The target is a DUF3006 domain-containing protein from Tissierellales, or possibly one domain of it.

Target sequence: MIGIIDRIEENIAMIEIDGEMVPTEIHKLPKGVKEGDVLEEKNGKFKILPKKTKERKKYMDNLFKELSGQRDK

Starting nanobody, numbered sequentially along the chain like the target: QVQLQESGGGLVQPGGSLRLSCTASESISSLKLMGWYRQISGKERELVARIYIDDDDTDYSDSVKGRFTITRDNTKNTVYLQMNSLKRGDTAVYYCNAIDFTALSVEQIWGQGTQVTVSS

Folding the sequences together gives this model.
């Protein structure tokens, strides 16, 4: 299953999986996880998907530039 | 969802000053960008000033540079617009704006507006 880390609060990462927020203890996640990382979950184990993480980060940055960089035209 | 509430609008004479406040219903430290737009009667909403929450970088429209200053106070979840040397052309409804940028979404949020009237 594919998940996205929404936020990390002390010992808990909030991961969105299929539209649901799933709280997960950080020690169960790969070392060095960050907000916005795309993860694959398989049999209770998580791994970072670096290519998908990069693609998503670029997509989100572009959306922000569109909203913040445009004046009323 | 974050909600924004403006205050501080009112009637002021040309050359006067007002300070607008915009308070968020949640911490502004998680927002990416906050700012002020205005709508002059009969015109489109236009940028006045904005501030990037992570580094305090600011942008001002040419029409307000040197007269208006945007600042923030994270402990009060508030952004301020200090408006000095007000002119009749500054009469407008002033709207607070924020961009909430999360890992999951980018969302633009508007306040309901506060009227500023510059008249002798």
């Amino acid at each position: 299953m594919i998940g996205i880390i929404d936020r990390i609060e002390e010992n808990i990462a909030m991961i969105e999986i299929d539209g649901e927020m799933v709280p997960t203890e950080i020690h169960k996640l790969p070392k060095g996880v960050k907000e916005g990382d795309v993860l694959e979950e398989k049999n209770g184990k998580f791994k970072i998907l670096p290519k998908k993480t990069k693609e998503r980060k670029k997509y989100m940055d572009n959306l922000f530039k569109e909203l913040s960089g445009q004046r009323d035209k | 969802q974050v909600q924004l509430q403006e205050s501080g609008g009112g009637l002021v004479q040309p050359g006067g000053s007002l300070r607008l406040s915009c308070t968020a219903s949640e911490s502004i430290s998680s927002l990416k960008l906050m700012g002020w737009y205005r709508q002059i009667s009969g015109k489109e909403r236009e940028l006045v000033a904005r501030i990037y929450i992570d580094d305090d970088d600011t942008d001002y429209s040419d029409s307000v540079k040197g007269r208006f200053t945007i600042t923030r106070d994270n402990t009060k979840n508030t952004v301020y617009l200090q408006m000095n040397s007000l002119k009749r052309g500054d009469t407008a409804v002033y709207y607070c704006n924020a961009i909430d940028f999360t890992a999951l979404s980018v969302e633009q949020i508007w306040g309901q507006g506060t009227q500023v009237t510059v008249s002798s």

Every structure and binding outcome here is a computed prediction, and nothing has been measured.

## Round 1

Do D100R, F101M and L104M together gain affinity over the starting design, our first reference? No, predicted affinity is about unchanged, and the edits are dropped.

In the binder's CDR3, Met101 keeps phenylalanine's contact with target Met60 and adds Phe64. Met104, like leucine, lies against target Ile4, Asp6 and Glu16, with a backbone hydrogen bond to Arg56. Neither residue at binder position 100 makes steady contact. Trading one hydrophobic side chain for another seems to change little here.

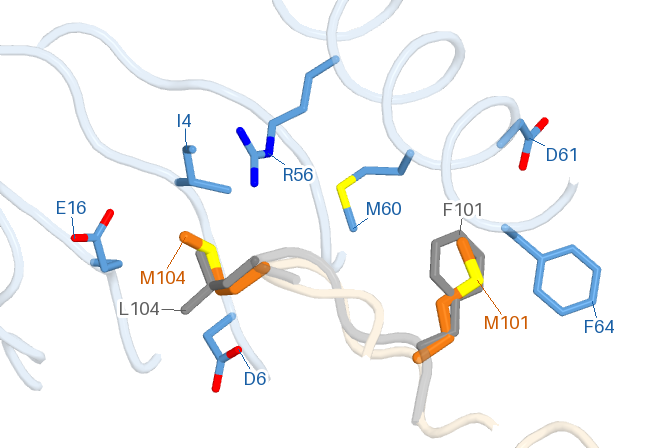
L104M and F101M near target Ile4, Asp6, Glu16, Met60 and Phe64, with old side chains gray, new ones orange and target residues blue. Each close-up shows one of several predicted models, with close polar atoms joined by dashes; the description keeps to bonds found in a majority of the models.

## Round 2

True or false: the Y52W, S105K variant binds less tightly than the reference. False; it is predicted to bind more tightly and becomes the reference.

In CDR2, the binder's Tyr52 only grazes target Phe64, whereas Trp52 rests against target Lys73. Binder position 105 just brushes target Met60 either way, and binder Leu33 loses its packing with Phe64. The larger ring plausibly offers more surface, though the two edits cannot be separated.

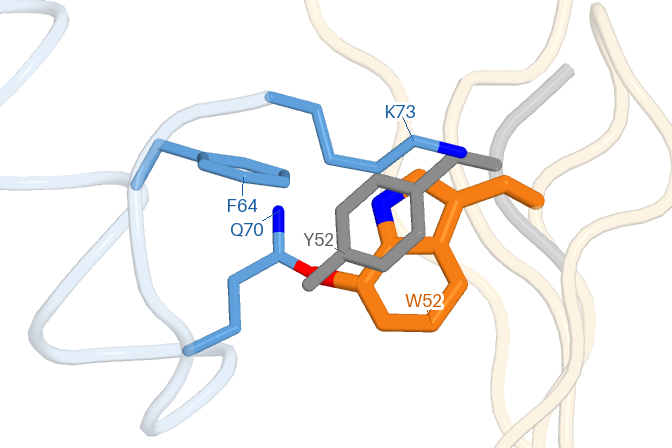
Y52W with target Phe64, Gln70 and Lys73.

## Round 3

Is the F101R variant a stronger binder? Yes, it is modelled as stronger, and Arg101 is carried forward.

The binder's Phe101 lies against target Met60 and Phe64. Arginine keeps Met60 and forms salt bridges with target Asp61 and Asp72, while binder Lys32 also pairs with Asp72. A long side chain with a charged tip seems to suit this hydrophobic patch edged with acids, despite the like charge of target Lys57 nearby and a lost bridge between binder Asp57 and target Arg71.

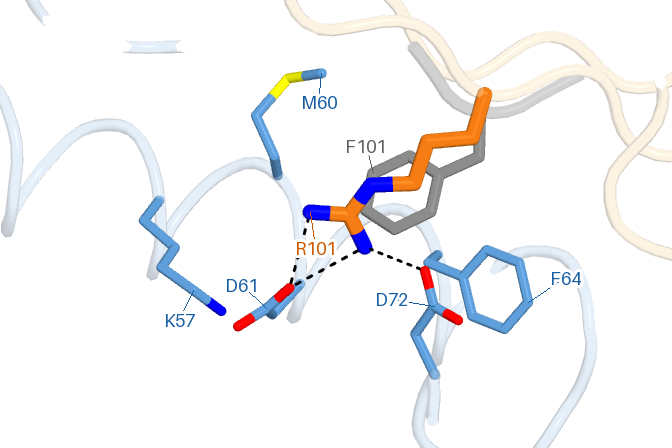
F101R with target Lys57, Met60, Asp61, Phe64 and Asp72.

## Round 4

True or false: relative to the reference, L33H would favor binding. False; it is predicted to disfavor binding and is set aside.

In CDR1, the binder's Leu33 skims target Phe64 and Ser68, while His33 hydrogen-bonds to Ser68. Binder Asp54 and Asp55 gain salt bridges to target Arg71, but the links from binder Lys32 to target Asp72 and binder Arg50 to target Gln70 disappear. That rearrangement may cost more than it returns in this setting.

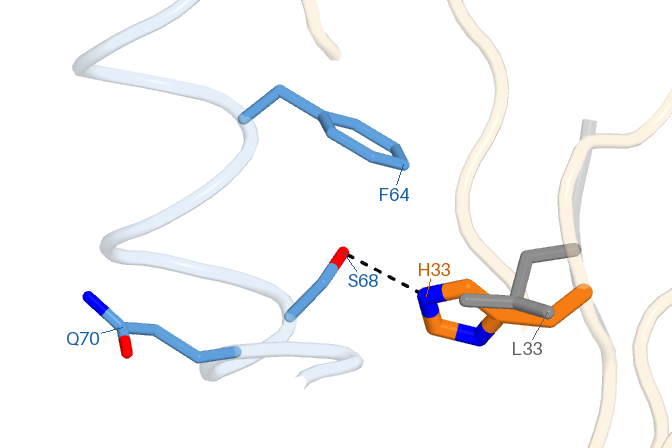
L33H with target Phe64, Ser68 and Gln70.

## Round 5

True or false: the W52D variant would outperform the reference. False, it is expected to underperform by a wide margin, so Trp52 stays.

In the reference, the binder's tryptophan spans target Phe64, Gln70, Asp72 and Lys73. Aspartate holds none of these steadily, and binder Lys32 and Arg50 lose their links to Asp72 and Gln70. The broad ring probably supports the target's tail in a way a short acid cannot.

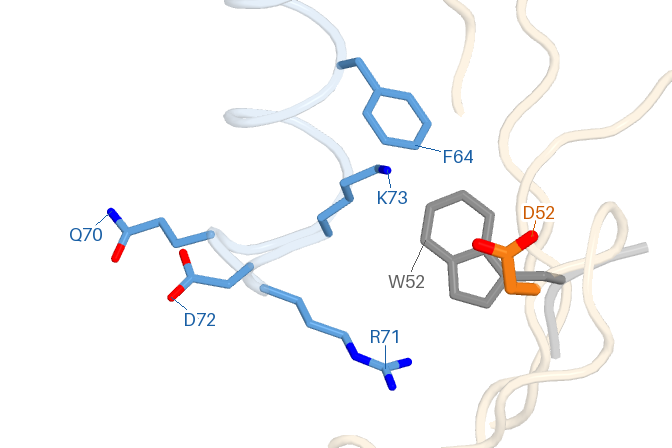
W52D with target Phe64 and the stretch from Gln70 to Lys73.

## Round 6

Could you say whether L33H, D100R and L104S together are likely to hurt the interaction? No, they are predicted to help, and all three enter the reference.

The binder's Ser104 keeps leucine's contacts with target Ile4, Asp6, Glu16 and Arg56, and adds hydrogen bonds to both acids. Binder His33 again bonds to target Ser68, and Arg100 makes no steady contact. Binder Trp52 gains target Ser68 and Arg71, while binder Lys32 loses target Asp72. Since L33H alone fared worse, a hydroxyl beside the acids is an attractive explanation, but it is not tested alone.

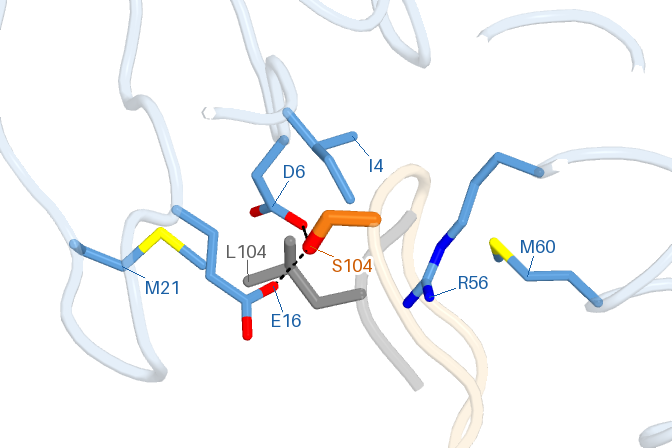
L104S with target Ile4, Asp6, Glu16 and Arg56.

## Round 7

Are R50I and D59V a gain-of-affinity pair? No, they reduce predicted affinity and are dropped.

In the binder's CDR2, Arg50 leans on target Ser68 and Asp59 forms a salt bridge with target Arg71. Isoleucine and valine make only glancing contact with this region. These branched hydrophobic residues seem to lack the reach and polarity it calls for.

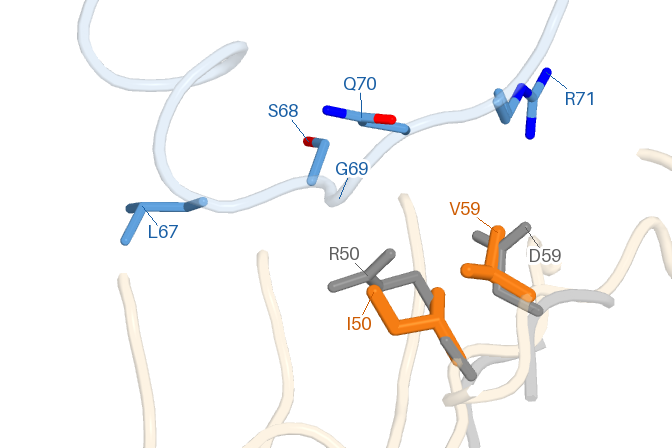
R50I and D59V with target Ser68, Gly69, Gln70 and Arg71.

## Round 8

True or false: the I99L variant binds less tightly than the reference. False; computed binding is roughly equal, and Ile99 stays.

Either isomer in the binder's CDR3 sits against target Phe64 and Leu67, with small contact shifts at binder His33 and Arg101. This hydrophobic face of the helix appears to accept both shapes.

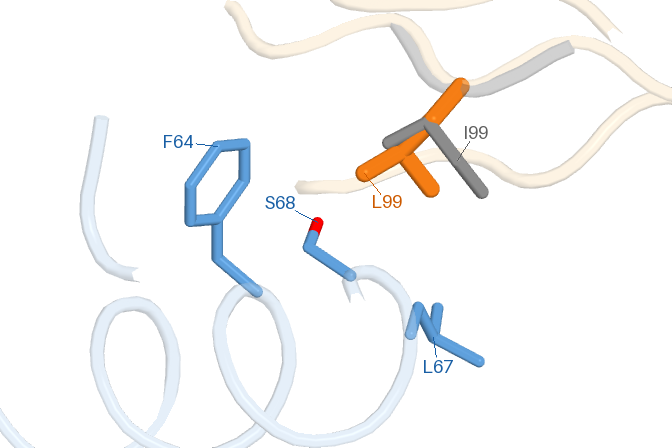
I99L with target Phe64, Leu67 and Ser68.

## Round 9

Is the K32F variant a stronger binder? No, it is predicted to be far weaker, and Lys32 remains.

Phenylalanine in the binder's CDR1 keeps lysine's contact with target Phe64 and adds Ser68. However, binder His33 loses its hydrogen bond to Ser68, and binder Trp52 comes away from both Phe64 and Ser68. The rigid ring may crowd out its neighbors.

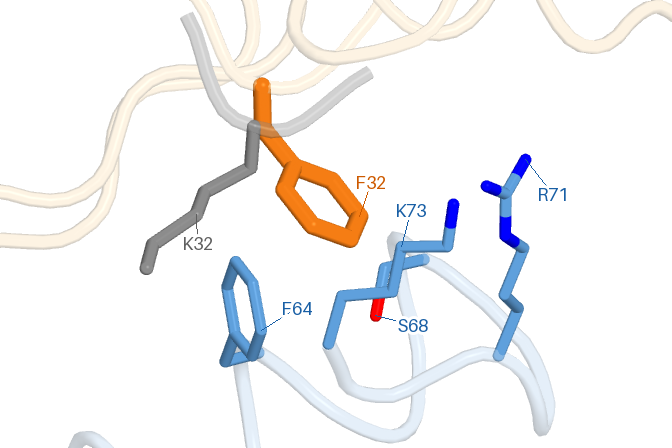
K32F with target Phe64, Ser68, Arg71 and Lys73.

## Round 10

True or false: relative to the reference, D55E, D57G and D59P would favor binding. False; the model has them disfavoring it, and none is kept.

The binder's three CDR2 aspartates pair with target Arg71 and Lys73. Glu55 switches from Lys73 to Arg71, Gly57 and Pro59 have no lasting contact, and binder Trp52 loses Lys73. Less negative charge facing the basic tail is a likely cause, though glycine and proline could also alter the backbone.

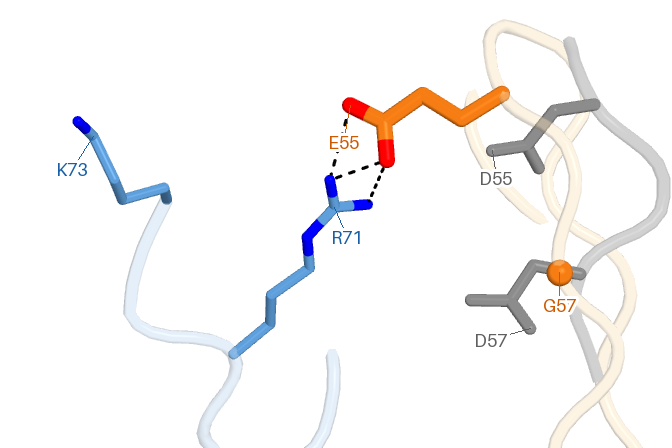
D55E and D57G with target Arg71 and Lys73.

## Round 11

True or false: the Q108V variant would outperform the reference. False, its predicted binding falls far short, so Gln108 stays.

Both residues, late in the binder's CDR3, touch target Leu67. Elsewhere, binder Val106 trades target Met60 for Leu67, binder Trp52 loses target Ser68, and new backbone hydrogen bonds appear. These contacts do not explain so large a drop.

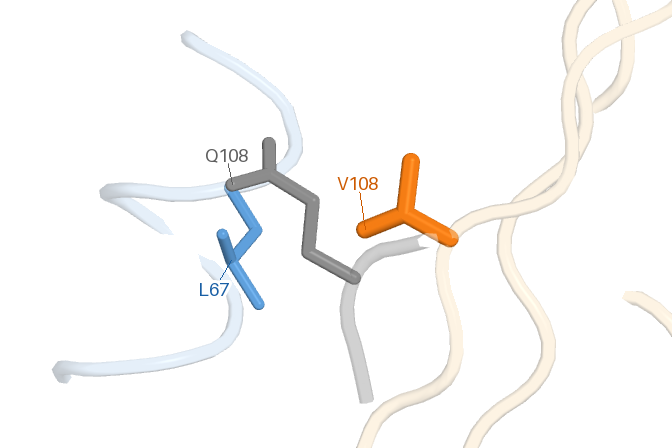
Q108V with target Leu67.

## Round 12

Is combining K32Y with I99F likely to hurt the interaction? Yes, it is predicted to hurt badly, and both are discarded.

The binder's Tyr32 still meets target Phe64, and its Phe99 still meets Phe64 and Leu67; both now reach Ser68. As with K32F, binder Trp52 loses Phe64 and Ser68, and binder His33 gives up its original Ser68 bond, here shifting to the backbone. The repeat suggests trouble with a ring at position 32, leaving the effect of Phe99 uncertain.

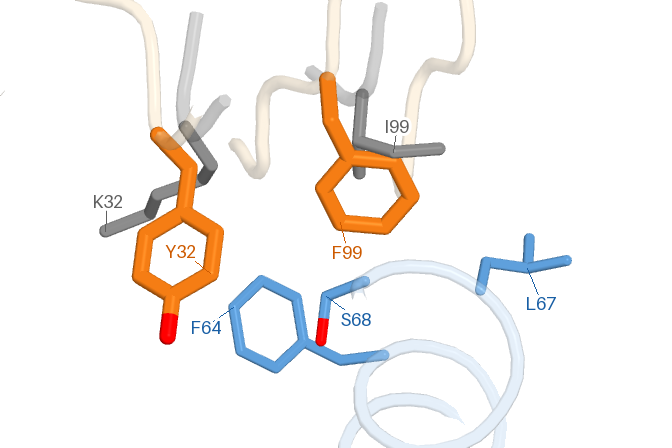
I99F and K32Y with target Phe64, Leu67 and Ser68.

## Round 13

Do K32E and D59S bring a gain in affinity? No, modelled affinity is about the same, and the reference stands.

Binder Glu32 contacts target Phe64 as lysine does, so a flexible shape may matter more there than charge. Binder Ser59 gives up the salt bridge to target Arg71, and binder Trp52 and Asp55 lose target Lys73, while binder Arg50 gains a hydrogen bond to the target's Ser68 backbone. The Asp59 bridge looks dispensable, unless the changes offset each other.

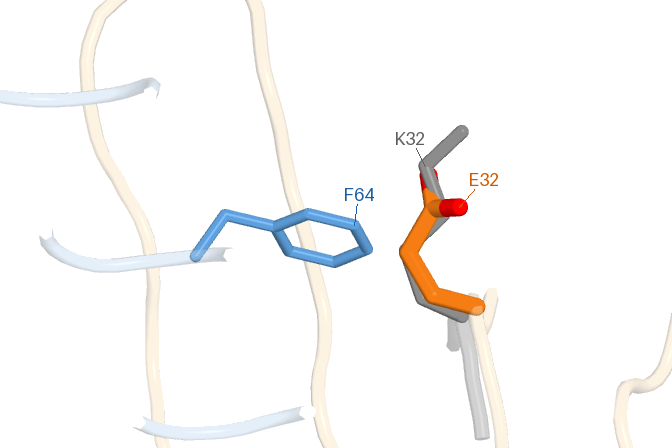
K32E with target Phe64.

## Round 14

True or false: the R101F, S104L variant binds less tightly than the reference. True, it is predicted to bind much less tightly and is rejected.

Both edits restore starting residues in the binder's CDR3. Their hydrophobic contacts persist, but Phe101 lacks the salt bridge to target Asp61, and Leu104 lacks the hydrogen bonds to target Asp6 and Glu16. Binder Trp52 and Asp55 also lose target Lys73. The result fits a need for polar partners at these acids, without showing each edit's share.

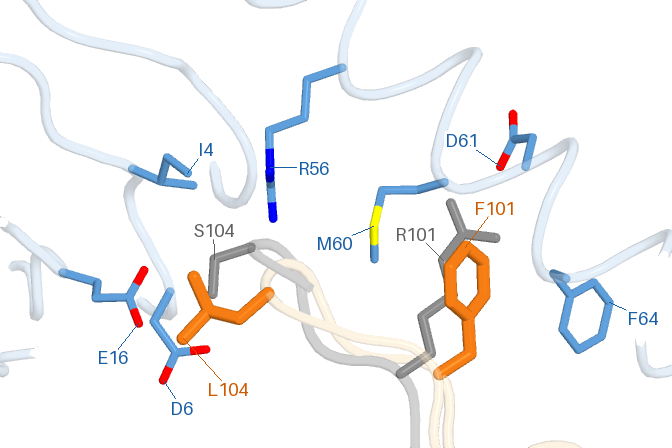
S104L and R101F with target Asp6, Glu16, Met60, Asp61 and Phe64.

## Round 15

Is the R50L variant a stronger binder? No, it is expected to be weaker, and Arg50 is retained.

The binder's arginine reaches target Ser68, whereas leucine makes no lasting contact. With nothing else edited, the result suggests that arginine's length or polar tip matters here.

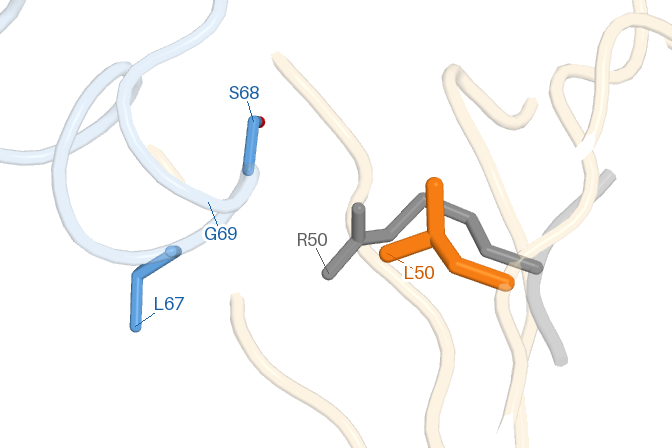
R50L with target Leu67, Ser68 and Gly69.

## Round 16

True or false: relative to the reference, R50S, D55N and D59G would favor binding. False; they are predicted to disfavor it and are not adopted.

The binder's edited CDR2 positions lose their respective contacts with target Ser68, Lys73 and Arg71. Binder Trp52 also leaves Arg71 and Lys73, and binder His33 loses its Ser68 hydrogen bond. Neutral, mostly smaller side chains probably loosen the hold on the tail.

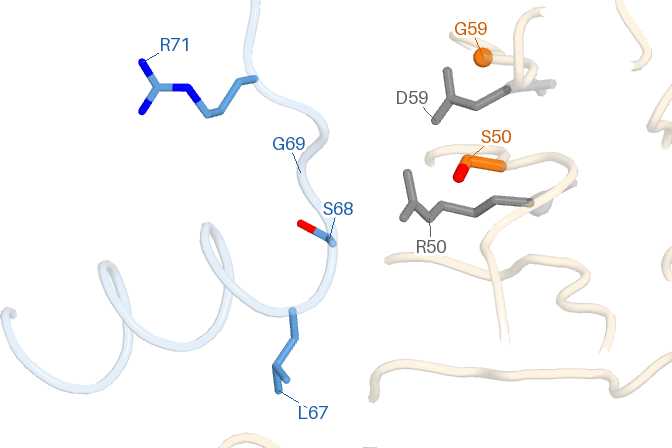
R50S and D59G with target Leu67, Ser68, Gly69 and Arg71.

## The final design

The best design is the reference from round 6, carrying L33H, Y52W, D100R, F101R, L104S and S105K. It is predicted to bind far better than the start, with a confidently modelled interface.

Final sequence: QVQLQESGGGLVQPGGSLRLSCTASESISSLKHMGWYRQISGKERELVARIWIDDDDTDYSDSVKGRFTITRDNTKNTVYLQMNSLKRGDTAVYYCNAIRRTASKVEQIWGQGTQVTVSS

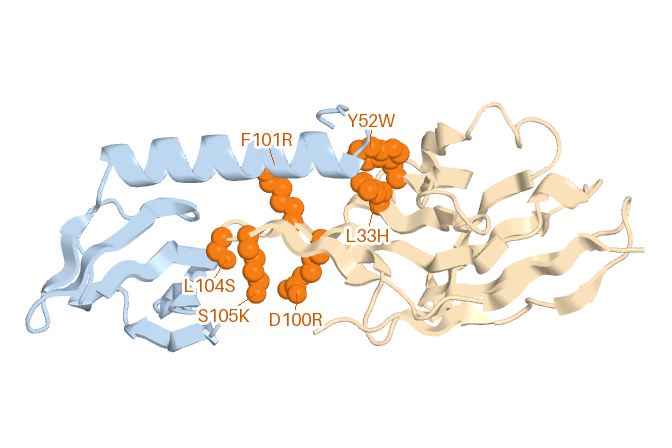
The whole final complex, with the target pale blue, the binder pale orange and side chains that differ from the start as orange spheres.

So what does this target want? Along its helical face of Met60, Leu63, Phe64 and Leu67, the predictions favor aliphatic contact from binder Val106 and isoleucine or leucine at 99, with glutamine kept at 108 and a flexible lysine, or perhaps glutamate, at 32.

At the target's acids, they favor polar partners: binder Arg101 for Asp61, and Ser104 for Asp6 and Glu16, supported in the final model by Thr102 and Lys105. Toward the target's tail, from Ser68 to Lys73, they favor a broad Trp52, a long Arg50 and CDR2 aspartates facing Arg71 and Lys73. Binder His33 bonds to Ser68 but is favored only alongside other edits.

The predictions argue against aromatic rings at binder position 32, aspartate at 52, valine at 108, shorter uncharged residues at 50, restoring hydrophobic residues at both 101 and 104, and removing several CDR2 acids at once.